The target is an ACT domain-containing protein from Pseudomonadota, possibly one domain of a longer chain. Its site spans a helix and neighbouring strands, and the binder is a nanobody. All structures and binding effects here are model predictions, so experiments might show something different.

Target sequence: VLLRDLARSGRLARLRVRLKDQPGQLFHVARVFHEQNVNIIEVYHQRVFTTLPAKGLITDIECETRDAAHLDRLMAALVREGYDVSRVELA

Starting nanobody: QVQLVESGGGVVQTGDSLMLSCTVSGHISDDSAEGWFRQTPRKQREFVAAIARATGLTIYGNSVKGRFTVSRDNAKNMVYLRMNSLKPEDTAVYFCAVRQGRYGVSQRLSSYDYWGQGTQVTVSS

This is the structural model for those sequences.
């Protein structure tokens, strides 16, 4: 499945996640995606890190979901696990 | 400057396991990632797996989740793809690739800067 087709169908989403200031937090976030059957497309660093002292890591995660309800379930799961998460516009 | 050489391809039977290796040479930044892709004649190059150098985070293509494992050996600067429960549909040329100088991992072909020549894997029934 082409990524362009996912974007056209609304199945490609970008989430901004503030990681906790503890080791292994990216792995824990990735496990939540896996448990929700959400395919991670890309994980990358956001420039906003330069405006905060050495607390927390902000990372952007692009992912594939089946539909909007699936994305909502993923976001709810991340919030339940204590993460600050928001949806950001696709570039 | 970065060179990639895959090895370990061959002909195997359905249900077999196989491990591919990729020797990575040249200057590679600590925040880079290594990936595996595969290609059959009829299809575009398909994402298989990737691993981030800094964190060890792995991601997998949907068709290989649960069967394939990507790993690296930092001392040898090698990347591996262990392929279990092989199926005829896994028949392809497998390429390793490097995503230079960016934190994280990606399934996107266009994010990879350096590519190997590929190694053939053929899974017979």
């Amino acid at each position: 499945v082409l990524l362009r087709d996912l974007a056209r169908s609304g199945r490609l989403a970008r989430l901004r996640v503030r990681l906790k200031d503890q080791p292994g937090q990216l792995f824990h976030v990735a496990r939540v995606f896996h448990e929700q059957n959400v395919n991670i497309i890309e994980v990358y660093h956001q420039r906003v890190f330069t405006t905060l002292p050495a607390k927390g890591l902000i990372t952007d995660i692009e992912c594939e979901t089946r539909d909007a309800a699936h994305l909502d379930r993923l976001m709810a799961a991340l919030v339940r696990e204590g993460y600050d998460v928001s949806r950001v516009e696709l570039a | 400057q970065v060179q990639l050489v895959e090895s370990g391809g061959g002909v195997v039977q359905t249900g077999d396991s196989l491990m591919l290796s990729c020797t990575v040479s040249g200057h590679i930044s600590d925040d880079s990632a290594e990936g595996w892709f595969r290609q059959t004649p009829r299809k575009q190059r398909e994402f298989v797996a990737a691993i981030a150098r800094a964190t060890g985070l792995t991601i997998y293509g949907n068709s290989v989740k649960g069967r394939f494992t990507v790993s690296r050996d930092n001392a040898k600067n090698m990347v591996y793809l262990r392929m279990n429960s092989l199926k005829p549909e896994d028949t392809a040329v497998y390429f390793c690739a490097v995503r230079q100088g960016r934190y994280g991992v990606s399934q996107r072909l266009s994010s990879y800067d350096y590519w190997g020549q590929g190694t053939q894997v053929t899974v017979s029934s």

Positions are numbered sequentially along each chain, without an antibody numbering scheme, and edits always refer to the binder. At the start, the binder's CDR2 loop touched target L26, I40 and V43, while CDR3 ran along the stretch from target N39 to H45.

## Mutant 1

Changing I to L at position 59, Y to N at 103 and R to N at 108 was predicted to make binding far weaker. The original side chains had rested on target I40, rested on target H45, and formed salt bridges with target E42 and E62, respectively. No reliable complex emerged, and no single edit could be blamed.

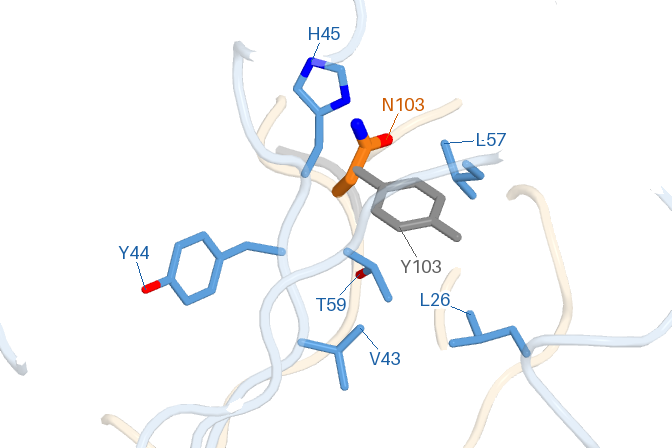
Y to N at position 103, overlaid on the earlier pose near target Y44 and H45, with the old side chain gray, the new one orange and target residues blue. Only one of the repeated predictions is pictured each time, with dashes for its possible hydrogen bonds; some don't hold up in repeat predictions, and the text doesn't count them.

## Mutant 2

With V to W at position 105, modelled binding was severely impaired. This CDR3 valine had lain against target V43 and shared a backbone hydrogen bond with it, as paired strands do. The mutant could not be placed confidently, perhaps because tryptophan was too bulky for that pairing.

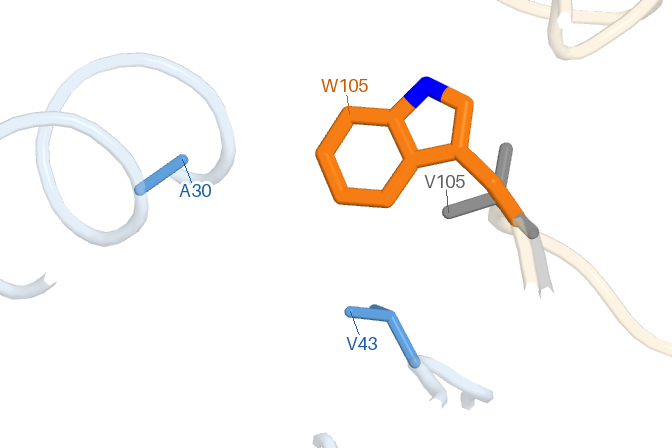
V to W at position 105, beside target A30 and V43.

## Mutant 3

After R to L at position 108, predicted affinity fell sharply. Arginine had touched target L3 and paired with the acidic E42 and E62. Leucine offers neither charge nor side-chain hydrogen bonds, which may explain why no dependable binding mode remained.

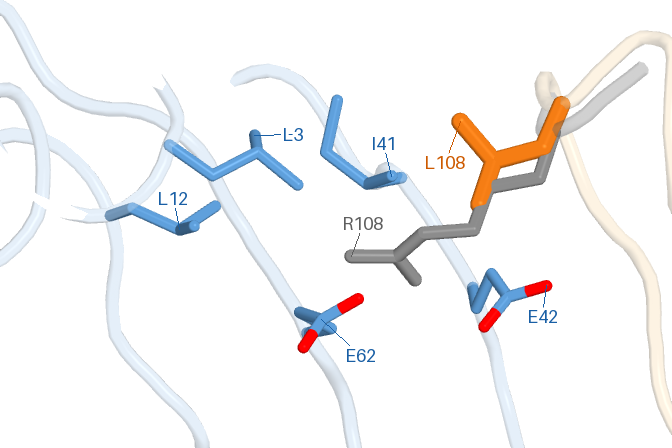
R to L at position 108, near target E42 and E62.

## Mutant 4

Combining L to I at position 57, R to V at 99 and Q to W at 107 was expected to weaken binding greatly. Binder L57 had contacted target L26 and V43, R99 had paired with target E42, and Q107 had hydrogen-bonded to target N39 and the backbones of I40 and I41. With all three replaced, the complex was too uncertain to interpret.

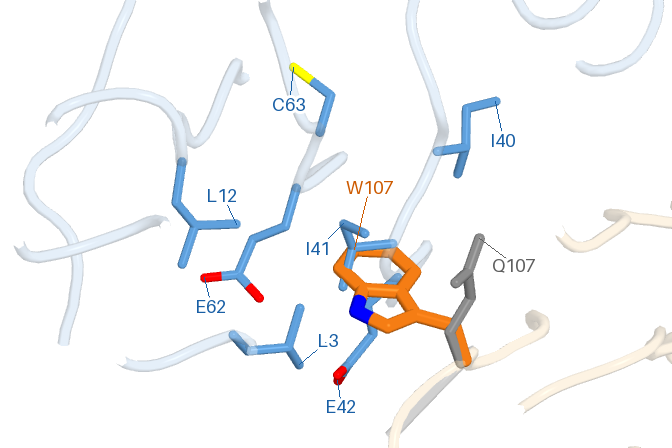
Q to W at position 107, overlaid on the earlier pose near target I40 and I41.

## Mutant 5

For G to R at position 56, L to V at 57 and Y to F at 103, computed binding was badly impaired. The glycine had only grazed target F27, while the other two edits trimmed side chains lying against the target. No trustworthy arrangement was found, leaving the cause open.

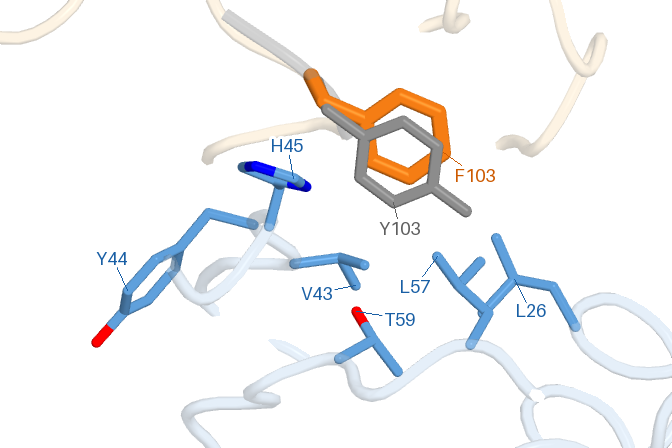
Y to F at position 103, overlaid on the earlier pose near target Y44 and H45.

## Mutant 6

Following L to M at position 57, V to F at 105 and S to Y at 106, predicted affinity dropped steeply. The small serine had hydrogen-bonded to target E42. Two adjacent rings may have crowded the target strand, although the model gave no firm structure to check.

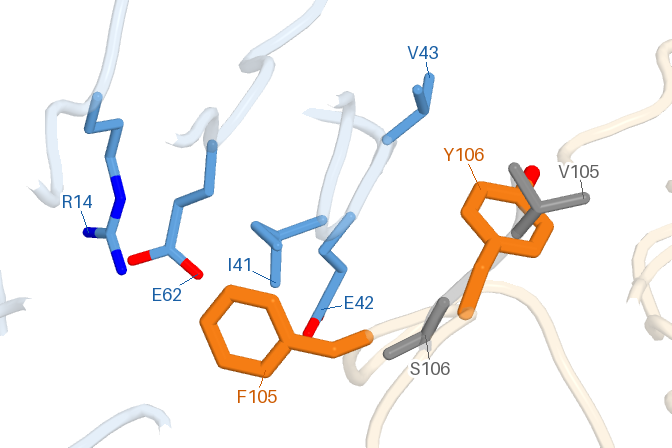
V to F at position 105 and S to Y at 106, overlaid on the earlier pose near target E42 and V43.

## Mutant 7

Introducing T to Y at position 55, Y to E at 103 and V to Y at 105 was predicted to make binding much weaker. The original residues had met target L26, H45 and V43, respectively. The mutant's placement was unresolved. Bulk at 105 was again a suspect, though not isolated here.

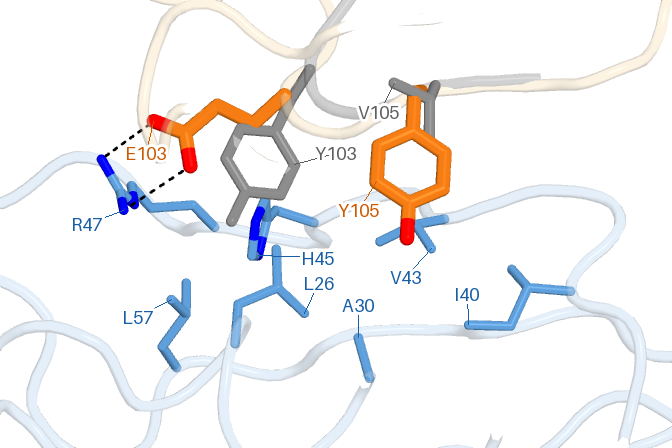
Y to E at position 103 and V to Y at 105, near target V43 and H45.

## Mutant 8

With G to Y at position 56, Y to L at 103 and Q to A at 107, modelled binding was impaired. Position 56 still just brushed target F27, and 103 still lay on target H45. Alanine kept the backbone bond to target I41 but lost the hydrogen bonds to N39 and I40. That loss plausibly contributed, even though binder N62 gained a bond to target N39.

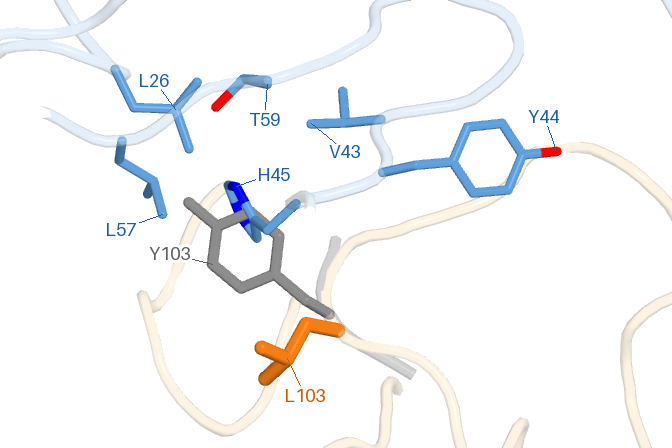
Y to L at position 103, near target Y44 and H45.

## Mutant 9

After S to R at position 111, predicted affinity increased. This CDR3 serine had made no consistent contact. Arginine reached target E42, lying against it and forming a salt bridge, and hydrogen-bonded to target Y44. Its length and charge apparently outweighed two losses: binder R99's salt bridge to target E42 and binder L57's contact with target V43. This became the best design so far.

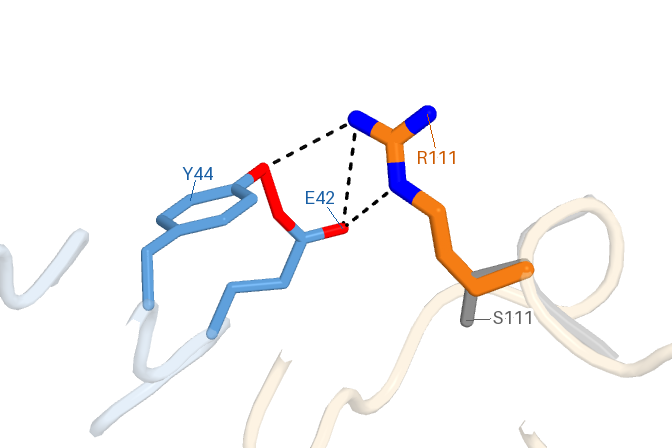
S to R at position 111, beside target E42 and Y44.

## Mutant 10

Changing R to A at position 111 was expected to make binding far weaker than in mutant 9. Alanine scarcely reached target E42, and the salt bridge and the bond to target Y44 disappeared. Binder L57 regained target V43 and Y103 bonded to target R47, but these evidently did not compensate.

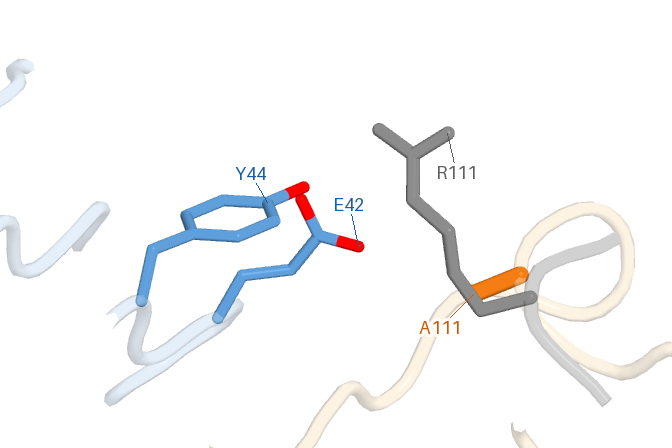
R to A at position 111, beside target E42 and Y44.

## Mutant 11

With L to S at position 57, computed binding was heavily impaired. In the best design so far, this leucine covered target L26 and F27. A small polar serine probably could not shield that hydrophobic helix surface, and no convincing complex formed.

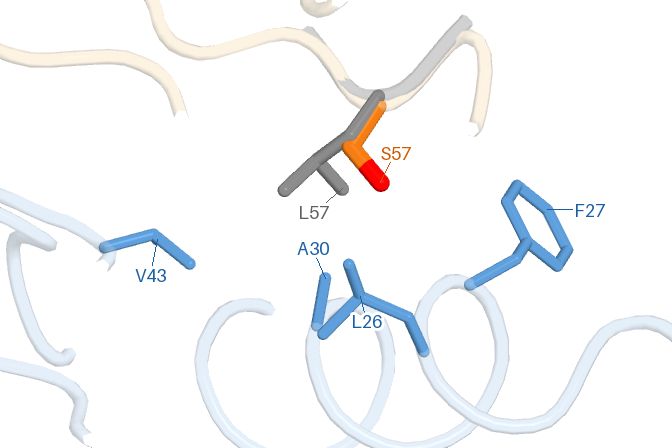
L to S at position 57, facing target L26, F27, A30 and V43.

## Mutant 12

Following R to E at position 111, predicted affinity plunged, and the binder had no settled position. The edit put a negative charge where arginine had paired with target E42, probably turning attraction into repulsion.

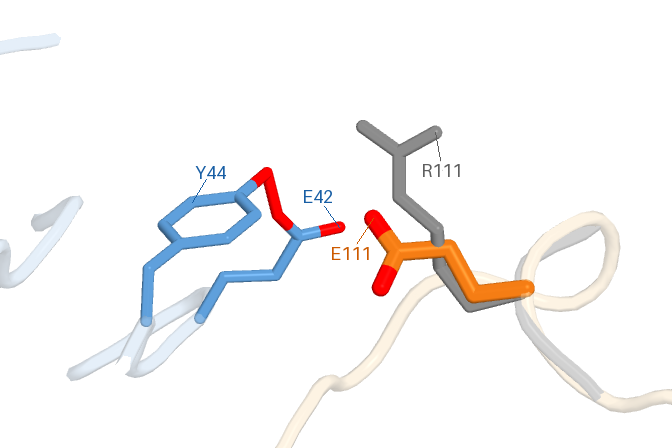
R to E at position 111, overlaid on the earlier pose near target E42 and Y44.

## Mutant 13

Adding V to F at position 105 was predicted to weaken binding greatly, with no reliable structure. Every aromatic tried here had fared similarly, suggesting that the backbone pairing with target V43 left little room for a ring.

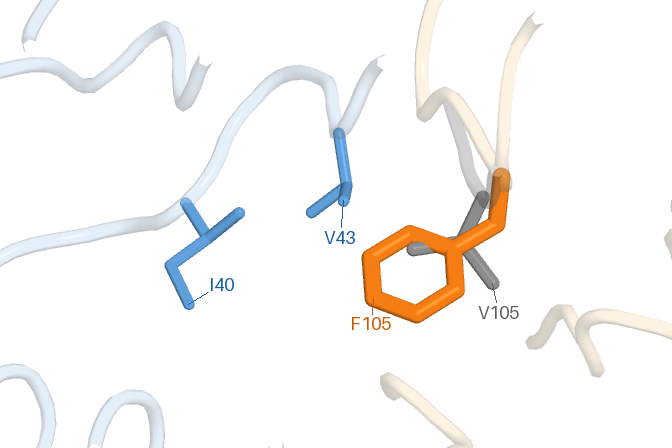
V to F at position 105, near target I40 and V43.

## Mutant 14

With A to L at position 52, T to N at 55 and L to F at 57, all in CDR2, modelled binding was improved. Position 52 went from no lasting contact to grazing target H45. Position 55 traded contact with target L26 for a hydrogen bond to H45. Phenylalanine kept target L26 and F27 and added A30 and V43, plausibly filling the hydrophobic patch better. Binder R111 stopped lying against target E42 but kept its salt bridge. The edits shared the credit, and all were carried forward alongside R111.

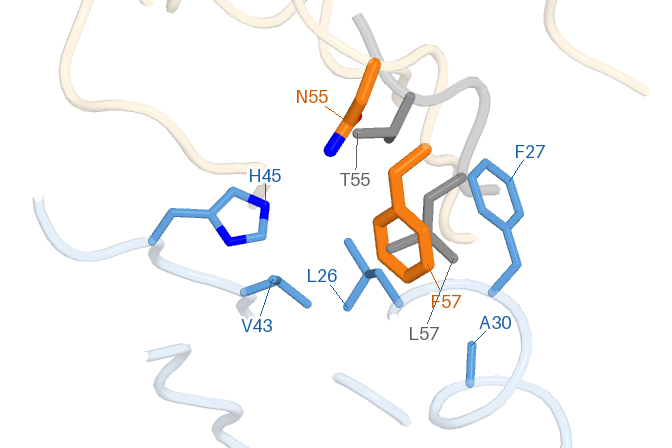
L to F at position 57 and T to N at 55, near target L26, F27, A30, V43 and H45.

## Mutant 15

After R to Y at position 108, predicted affinity decreased relative to mutant 14. Tyrosine lay against target L3, I41, E42 and E62 and hydrogen-bonded to E62, but both salt bridges were gone. As with leucine, a neutral side chain seemed a poor substitute for positive charge.

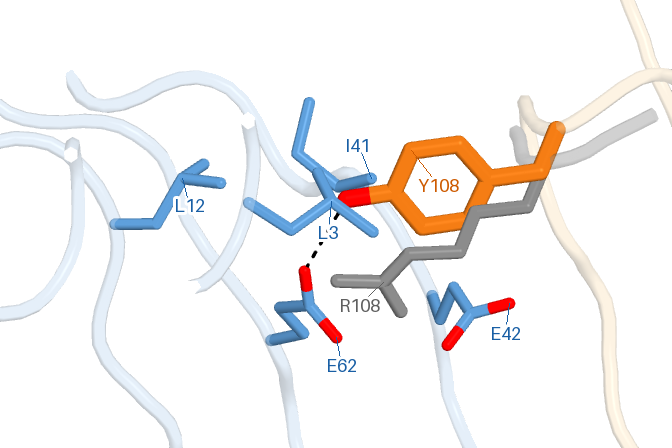
R to Y at position 108, near target I41, E42 and E62.

## Mutant 16

Combining R to G at position 99, Y to L at 103 and Q to M at 107 was expected to make binding far weaker. Position 99 lost its faint touch on target Y44. Leucine kept the contacts with target H45, including a backbone bond, and added R47. Methionine held target I41 but, like alanine, lost the bonds to N39 and I40. Binder I59 and R108 also lost contact with target I40 and I41, respectively. Glutamine's missing amide may have mattered, but that edit was never tested alone.

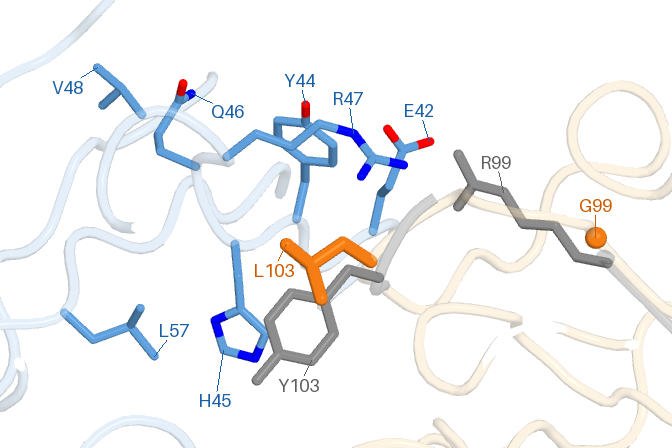
Y to L at position 103 and R to G at 99, near target Y44, H45 and R47.

## What the target wants

The best design overall was mutant 14, carrying L52, N55, F57 and R111. It was predicted to bind far better than the starting nanobody, with moderate confidence in its interface.

Final nanobody: QVQLVESGGGVVQTGDSLMLSCTVSGHISDDSAEGWFRQTPRKQREFVAAILRANGFTIYGNSVKGRFTVSRDNAKNMVYLRMNSLKPEDTAVYFCAVRQGRYGVSQRLSRYDYWGQGTQVTVSS

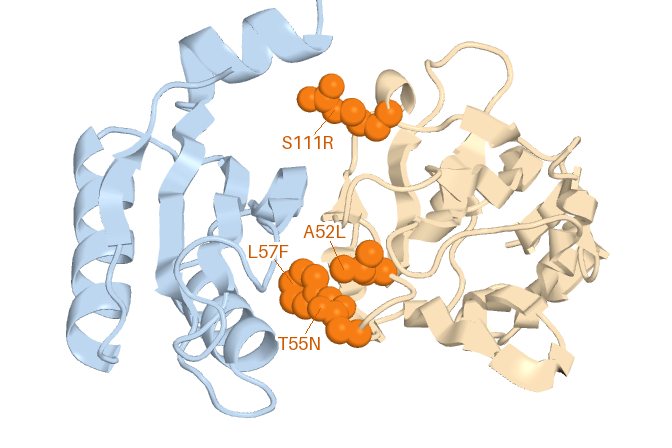
The final complex, with the target pale blue, the binder pale orange and side chains that differ from the start as orange spheres.

The predictions favored a CDR3 whose backbone paired with target I41, V43 and H45 through binder Q107, V105 and Y103. Single edits most clearly supported compact valine at 105, arginines at 108 and 111 for the target's acidic E42 and E62, and a sizeable hydrophobic residue at 57 against the helix.

Evidence from combined edits only was weaker. It favored F57 with N55 and L52, and keeping I59 against target I40, Y103 against H45, small polar S106 beside E42, and Q107's amide near N39. The predictions argued against aromatic rings at 105, a small polar residue at 57, and giving up the positive charge at 108 or 111.